# Refining a minibinder against a MarR family regulator

The target is a MarR family winged helix-turn-helix transcriptional regulator from Paenibacillus.

Target sequence: MTRRKRVDRIQKQDIHHIYNMYNVLGRRWMTDWNKRTTMNVPHTHFMALEILELEGPQRATVLANTLAITSGGVTVMTDKLVKNELVKRVMQEDDRRVVMLEITEKGRAVLFELQEQRTIMIDDLMKDLTESEVQELLRIYKKLLDAHQD

Starting binder, the first template: SSKREIIARLKREAERLKELLRIIYKLMAEERSSSDDDDDSGDGILFIAYQFISGFYDLVKRRIRELEAEL

Backbone model:
Amino acid sequence: MTRRKRVDRIQKQDIHHIYNMYNVLGRRWMTDWNKRTTMNVPHTHFMALEILELEGPQRATVLANTLAITSGGVTVMTDKLVKNELVKRVMQEDDRRVVMLEITEKGRAVLFELQEQRTIMIDDLMKDLTESEVQELLRIYKKLLDAHQD
Amino acid sequence: SSKREIIARLKREAERLKELLRIIYKLMAEERSSSDDDDDSGDGILFIAYQFISGFYDLVKRRIRELEAEL
């Protein structure tokens, strides 16, 4: 085995370990989220509120695609968000047949509380890292996201 | 003051993180349309990137609010 082939094999083992560690961290994150949330807001509903805050009003089909849920699932989610007054249905100004979903002020208050919960969880996750290590992780993620965007 | 300069820098960082979040959401939508594996619910690498970047976005926003409250 040449030196180049051995280096390639070692690099593949490191990538496999990183992938496994990502999976472990993801499972711990979801478990911790479910234990901490006192508002009984599913994580997909939280993400829907965040998308609506970031992007403004959206069609339900756009949310379904972004959140990777079925058309039936987005209908159930939307009905619940509207019933709880976190989201409202509005008609598009230029085409009244198009129904859009818009976050309400009550929805923004709920979103803020859930984002504060996420802040606590990421603080706890990162507590053993130095500021320099955190900044390096941010740099690495940005580099990977930029490379795969194109 | 130096505090106002720190706030301005953090606001620029928050905007960068917000843009990264938008990119992650677009990639999630693209992954859904091409993925056949439903057994890895909640465990994808893209979901981990989401949690990390969104968490930092929240931390930076919180820090901005704390510093502004001190002015």

All structures and binding outcomes here are computed, and none has been measured.

## Contacts along the binder's two helices

The first design makes M28Y in helix 1, where methionine rests against the target's Met47. The variant is predicted to bind about as well as the template, which stays. Tyrosine keeps that contact while small gains and losses elsewhere appear to cancel.

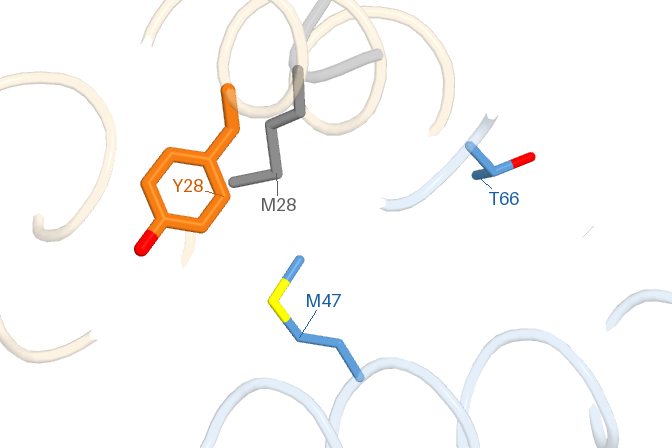
M28Y beside the target's Met47 and Thr66, with the old side chain gray, the new one orange and target residues blue. Here and below, any dashes link polar atoms that lie close in one sampled model; the text follows the consensus of the predictions, so the two can differ.

F56M replaces a helix 2 ring lying against the target's Met126, Val134 and Leu138. The predicted verdict is a gain, and this design becomes the template. Methionine keeps Val134 and Leu138, while the binder's Leu20 and Ile23 reach the target's Leu145. A flexible hydrophobic chain may let both helices settle better.

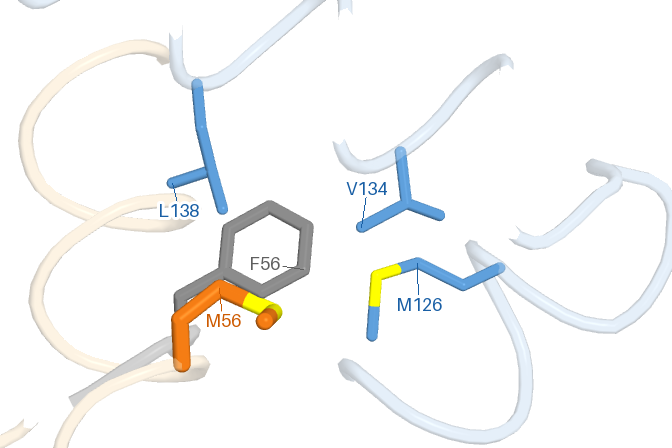
F56M with the target's Met126, Val134 and Leu138.

S33R changes a helix 1 serine that only grazes the target's Asn65. With it in place, predicted binding is stronger, so it is carried forward. Arginine hydrogen-bonds to the backbone of Asn65, probably because its length spans a gap that serine cannot.

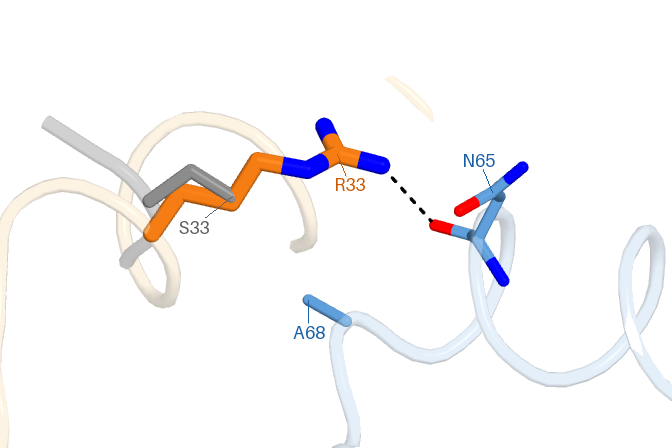
S33R near the target's Asn65 and Ala68, with the old binder laid onto the new pose.

K18Y alters a helix 1 lysine that leans on the target's Leu54. This variant is predicted to bind far worse than the template. Tyrosine keeps Leu54 and adds a hydrogen bond to the target's Glu55, so the contacts do not explain the drop. Losing a positive charge near that glutamate may contribute.

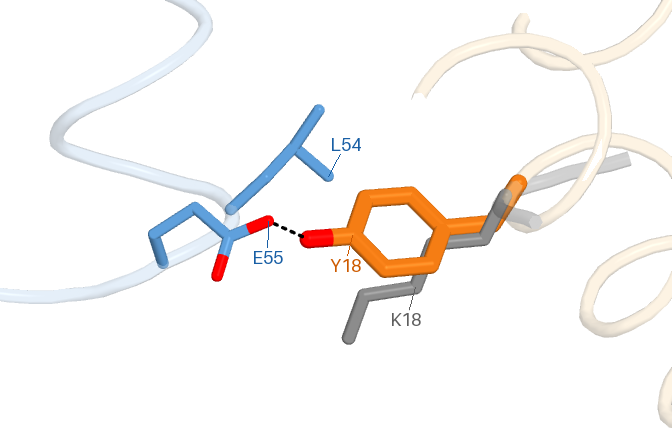
K18Y with the target's Leu54 and Glu55.

F47L removes a helix 2 ring nestled against the target's Gly26, Trp29 and Met30. The computed verdict is a large loss. Leucine makes no lasting contact, and the backbone hydrogen bond from the binder's Gly44 to the target's Asn23 disappears. A broad ring likely fills the space over Gly26 as leucine cannot.

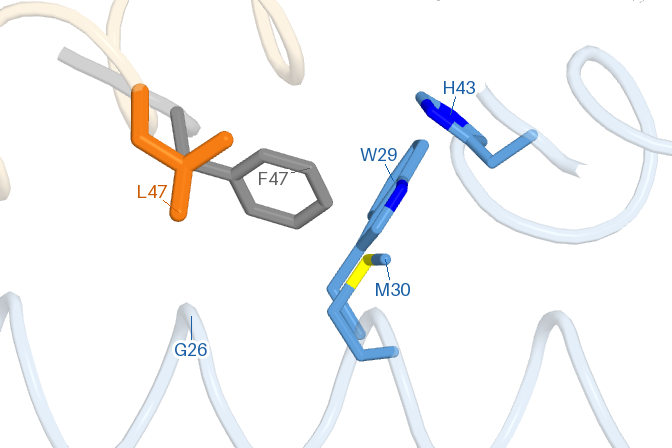
F47L with the target's Gly26, Trp29, Met30 and His43.

A29H enlarges a helix 1 alanine that skims the target's Asn65, Thr66 and Ala68. Predicted binding is weaker than the template's. Histidine meets Asn65, but the binder's Tyr25 loses the target's Met47 and its hydrogen bond to Glu50, suggesting that the bulk displaces the helix.

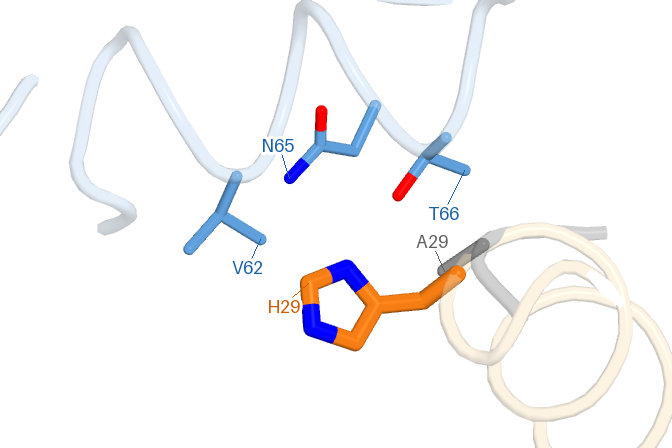
A29H near the target's Val62, Asn65 and Thr66, with the old binder laid onto the new pose.

M56V shortens the methionine introduced earlier, which now only brushes the target's Leu138. The variant is predicted to bind worse. Valine has no persistent target contact. With phenylalanine also behind methionine, the position seems to favor reach combined with flexibility.

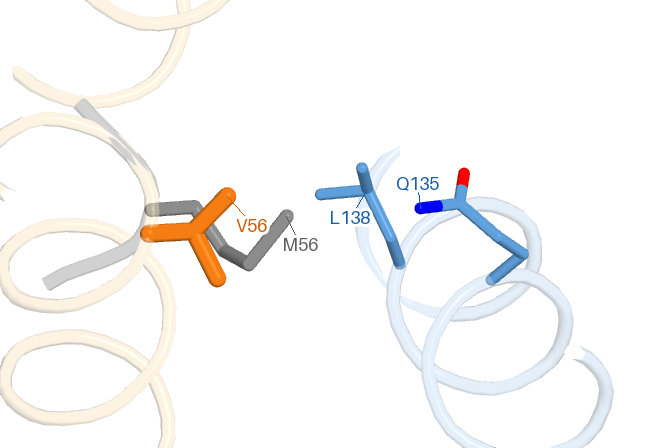
M56V with the target's Gln135 and Leu138.

## The central helix face and the loop leading into it

The next design combines L20F, R33G, I48R and L59A. In helix 1, Leu20 touches the target's Lys142 and Leu145, and Arg33 bonds to its Asn65 backbone. In helix 2, Ile48 sits against the target's Tyr22, Leu25 and Gly26, and Leu59 against its Thr119. The predicted verdict is a large loss. Phe20 adds the target's Asp146, Gly33 loses its bond, and Ala59 scarcely reaches Thr119. Arg48 hydrogen-bonds to the target's Tyr22 backbone and Asn23 but gives up Leu25 and Gly26. A charge in this hydrophobic patch may be costly, though no substitution can be singled out.

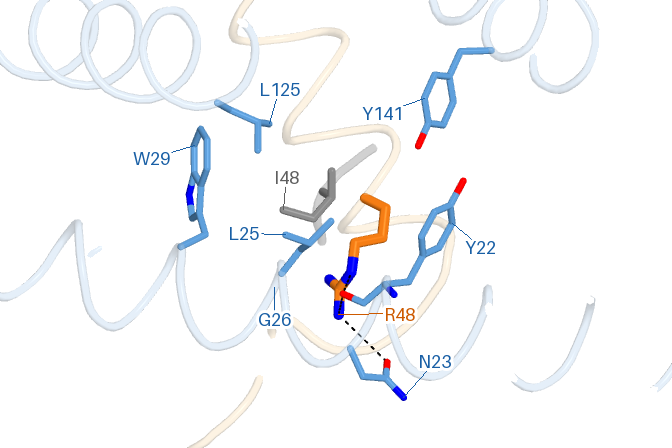
I48R among the target's Tyr22, Asn23, Leu25, Gly26 and Trp29.

R16H, D43E, I45Q and L59M also come together. Arg16 in helix 1 has no regular partner, and the loop's Asp43 grazes the target's Tyr19 and Asn23. In helix 2, Ile45 lies against the target's Tyr19 and Tyr22, and Leu59 against its Thr119. With these in place, predicted binding is far weaker. The binder cannot be placed reliably, so no new contacts can be read. Making position 45 polar beside the tyrosines is one possible cause.

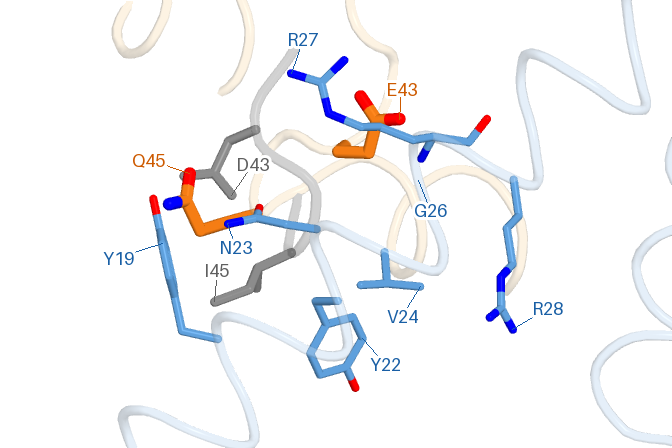
I45Q and D43E near the target's Tyr19, Tyr22 and Asn23, with the variant laid onto the earlier design's pose.

Another design joins K18R, I23V, I45L and Q51R. Lys18 touches the target's Leu54, Ile23 its Leu145 and Gln149, and Ile45 its Tyr19 and Tyr22. Gln51 lies against the target's Trp29 and hydrogen-bonds to its His43. The variant is predicted to bind worse. Arg18 keeps Leu54, but Val23 only skims Leu145, Leu45 leaves the tyrosines, and Arg51 keeps Trp29 without the His43 bond. These conservative-looking changes appear to loosen the fit, although their shares are unknown.

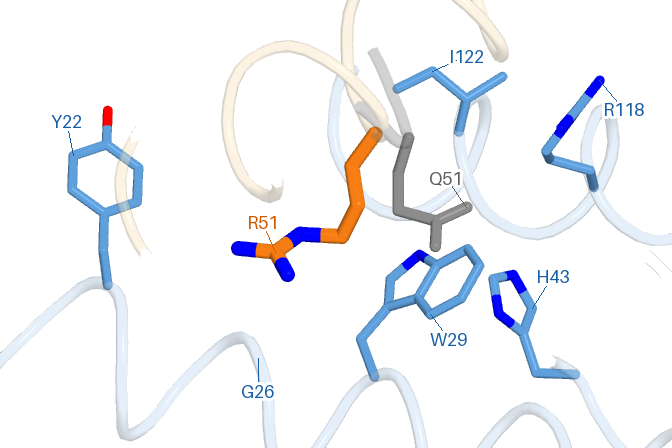
Q51R with the target's Trp29, His43, Arg118 and Ile122.

## Around the target's Arg118 and the binder's loop

G55V adds a side chain in helix 2, where glycine hardly meets the target's Arg118. The computed verdict is a gain, giving a new template. Valine fits against the target's Arg118, Thr119 and Ile122, and the binder's Phe47 reaches the target's His43. Filling a gap with nonpolar atoms is the likely benefit, and replacing glycine may also steady the helix.

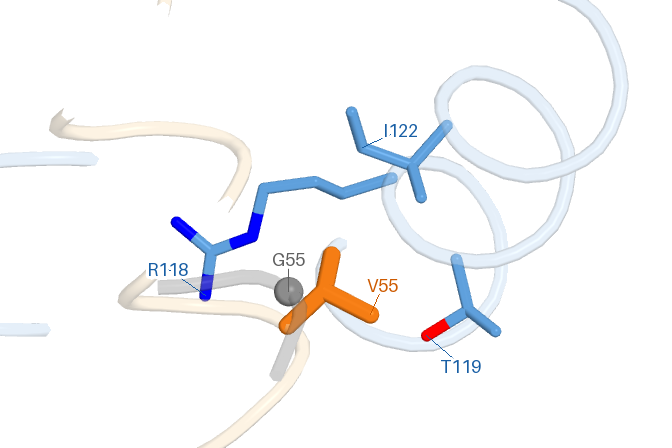
G55V with the target's Arg118, Thr119 and Ile122.

D39P changes a loop aspartate with no lasting target contact. Predicted binding is about the same, so the template stays. Proline touches the target's Ile69, and the binder's Asp40 and Asp43 find polar partners. Such contacts may be worth little in a mobile, exposed loop.

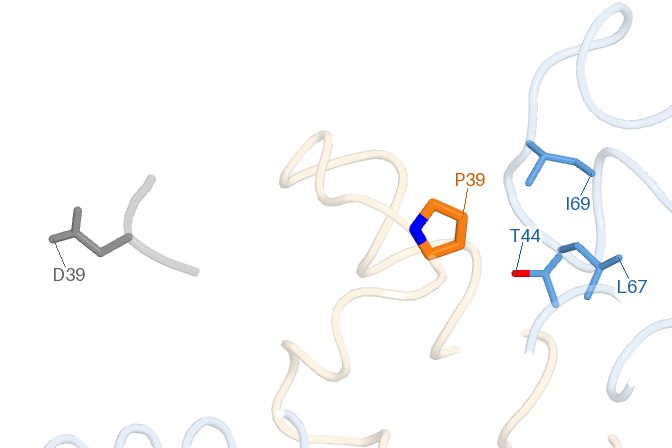
D39P near the target's Thr44, Leu67 and Ile69, with the old binder laid onto the new pose.

S54R lengthens a helix 2 serine that rests on the target's Arg118. The variant is predicted to bind about the same and is not kept. Arginine forms salt bridges with the target's Glu50 and Glu53, but sits near the positive Arg118. The hydrogen bonds from the binder's Tyr25 and Arg33 also vanish, plausibly offsetting the new bridges.

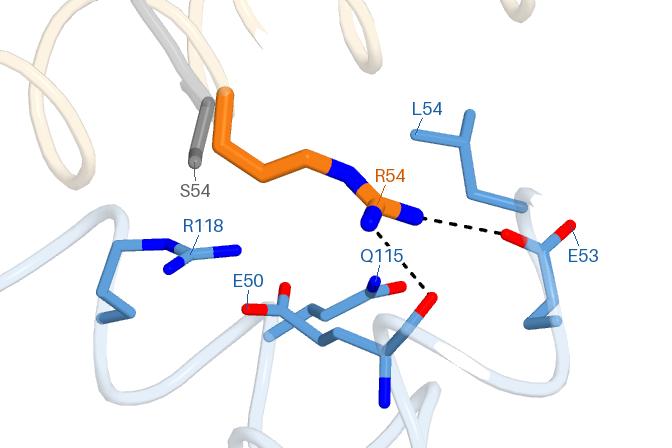
S54R with the target's Glu50, Glu53 and Arg118.

D40L replaces another loop aspartate that lacks a consistent partner. The predicted verdict is neutral, leaving the template unchanged. Leucine just brushes the target's Thr44, probably burying too little surface to matter.

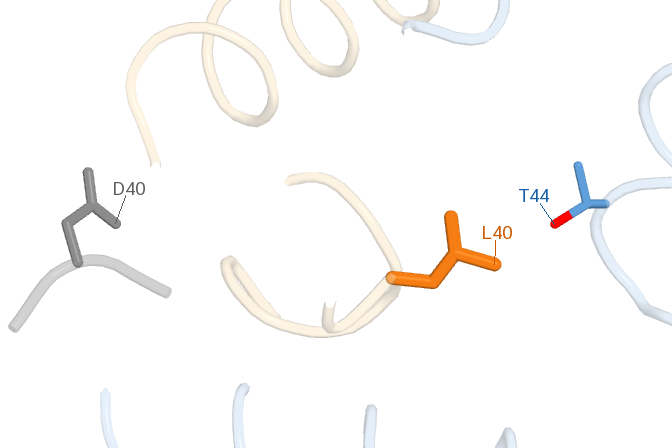
D40L near the target's Thr44, with the old binder laid onto the new pose.

## The aromatic contacts and the helix flanks

F52N exchanges a helix 2 ring surrounded by the target's Met126, Val134, Leu138 and Tyr141. With it in place, predicted binding is far weaker. Asparagine retains only Tyr141, to which it hydrogen-bonds. That bond apparently cannot pay for vacating a hydrophobic pocket.

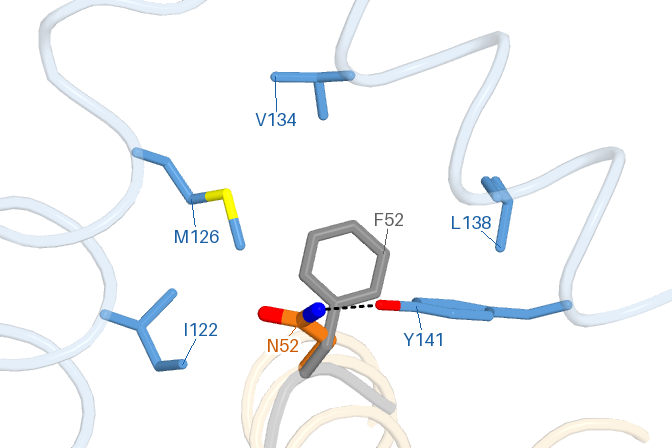
F52N with the target's Met126, Val134, Leu138 and Tyr141.

A29G strips the methyl group that skims the target's Asn65, Thr66 and Ala68. The variant is predicted to bind worse. Glycine grazes only Asn65 and may weaken helix 1. Since histidine also fares worse, alanine seems to offer both small size and helix stability.

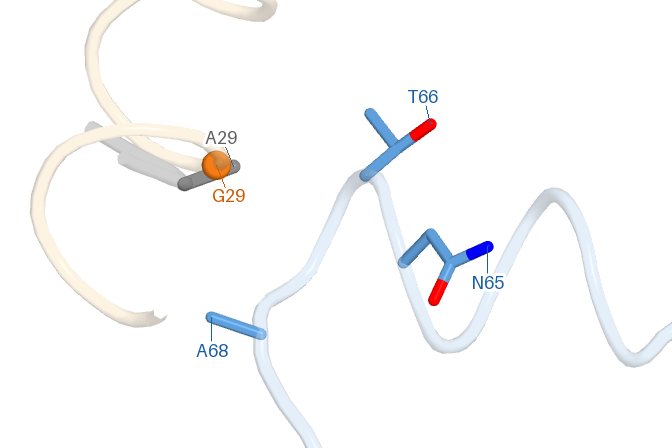
A29G with the target's Asn65, Thr66 and Ala68.

F47I returns to the ring that now touches the target's Gly26, Trp29, Met30 and His43. The computed verdict is a loss. Isoleucine holds only Met30, and the binder's Tyr25 and Arg33 lose their hydrogen bonds. As with leucine, an aliphatic chain appears unable to cover this surface.

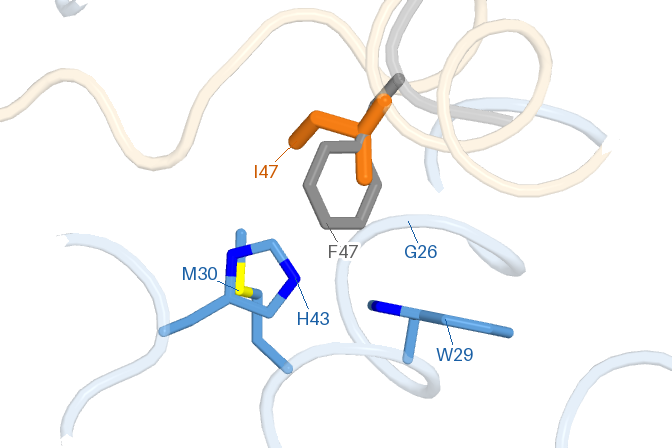
F47I with the target's Gly26, Trp29, Met30 and His43.

The next design combines I24L, R32K, D39P and A49M. In helix 1, Ile24 touches the target's Leu145, while Arg32 bonds to its Leu67 backbone and rests on its Ala68. Asp39 in the loop is free, and Ala49 in helix 2 meets the target's Tyr141. Predicted binding is stronger, and all four enter the template. Leu24 and Lys32 preserve the old contacts, Pro39 makes no stable one, and Met49 spans Tyr141 and Leu145. That added hydrophobic contact may help, but only D39P has been tried alone, and it was neutral.

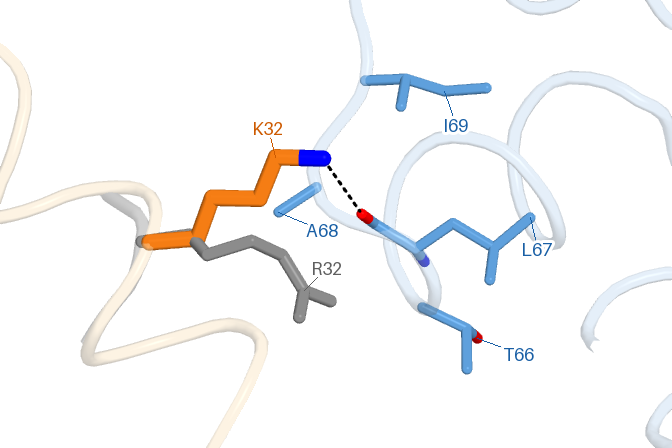
R32K with the target's Thr66, Leu67, Ala68 and Ile69.

R65K alters a helix 2 arginine that lightly touches the target's Phe112. The variant is predicted to bind about the same, so the template stays. Lysine keeps the charge and loses the contact, which was probably marginal.

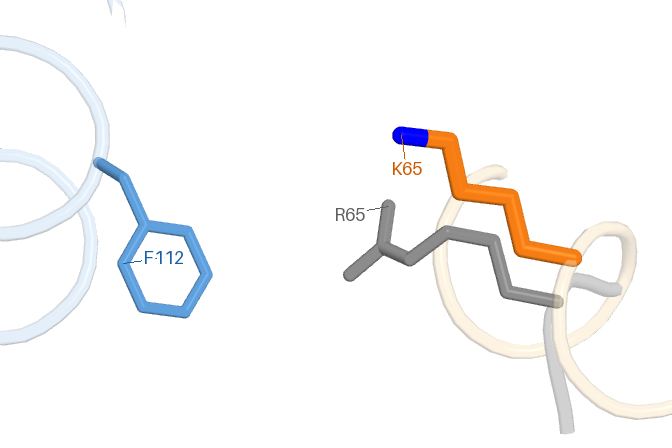
R65K beside the target's Phe112.

## The interface as a whole

The best design carries I24L, R32K, S33R, D39P, A49M, G55V and F56M. It is predicted to bind far better than the starting binder, with a confidently modelled interface.

Final sequence: SSKREIIARLKREAERLKELLRILYKLMAEEKRSSDDDPDSGDGILFIMYQFISVMYDLVKRRIRELEAEL

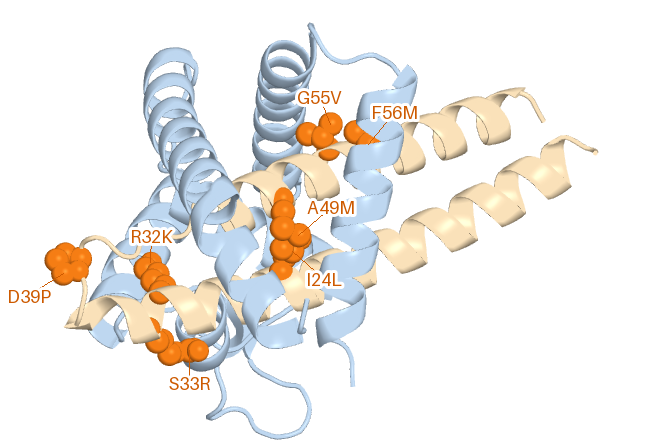
The final complex, with the target pale blue, the binder pale orange and side chains that differ from the start as orange spheres.

The predictions favor a hydrophobic helix 2 face anchored by aromatic rings: Phe47 against the target's Gly26, Trp29 and Met30, and Phe52 in its pocket between Met126 and Tyr141. Valine at binder position 55 fills the space by the target's Ile122. Flexible methionine is preferred at 56, though it has no lasting contact in the final model. The binder's Ile45, Ile48, Met49 and Gln51 also line this face, but have been changed only in combinations.

In helix 1, the predictions favor lysine over tyrosine at 18, a small alanine at 29, and an arginine at 33 long enough to reach the target's Asn65 backbone. Loop positions 39 and 40, like helix positions 28 and 65, tolerate the substitutions tried. The predictions argue against shrinking either aromatic anchor, trading hydrophobic burial for a hydrogen bond, or adding bulk that disturbs neighboring contacts.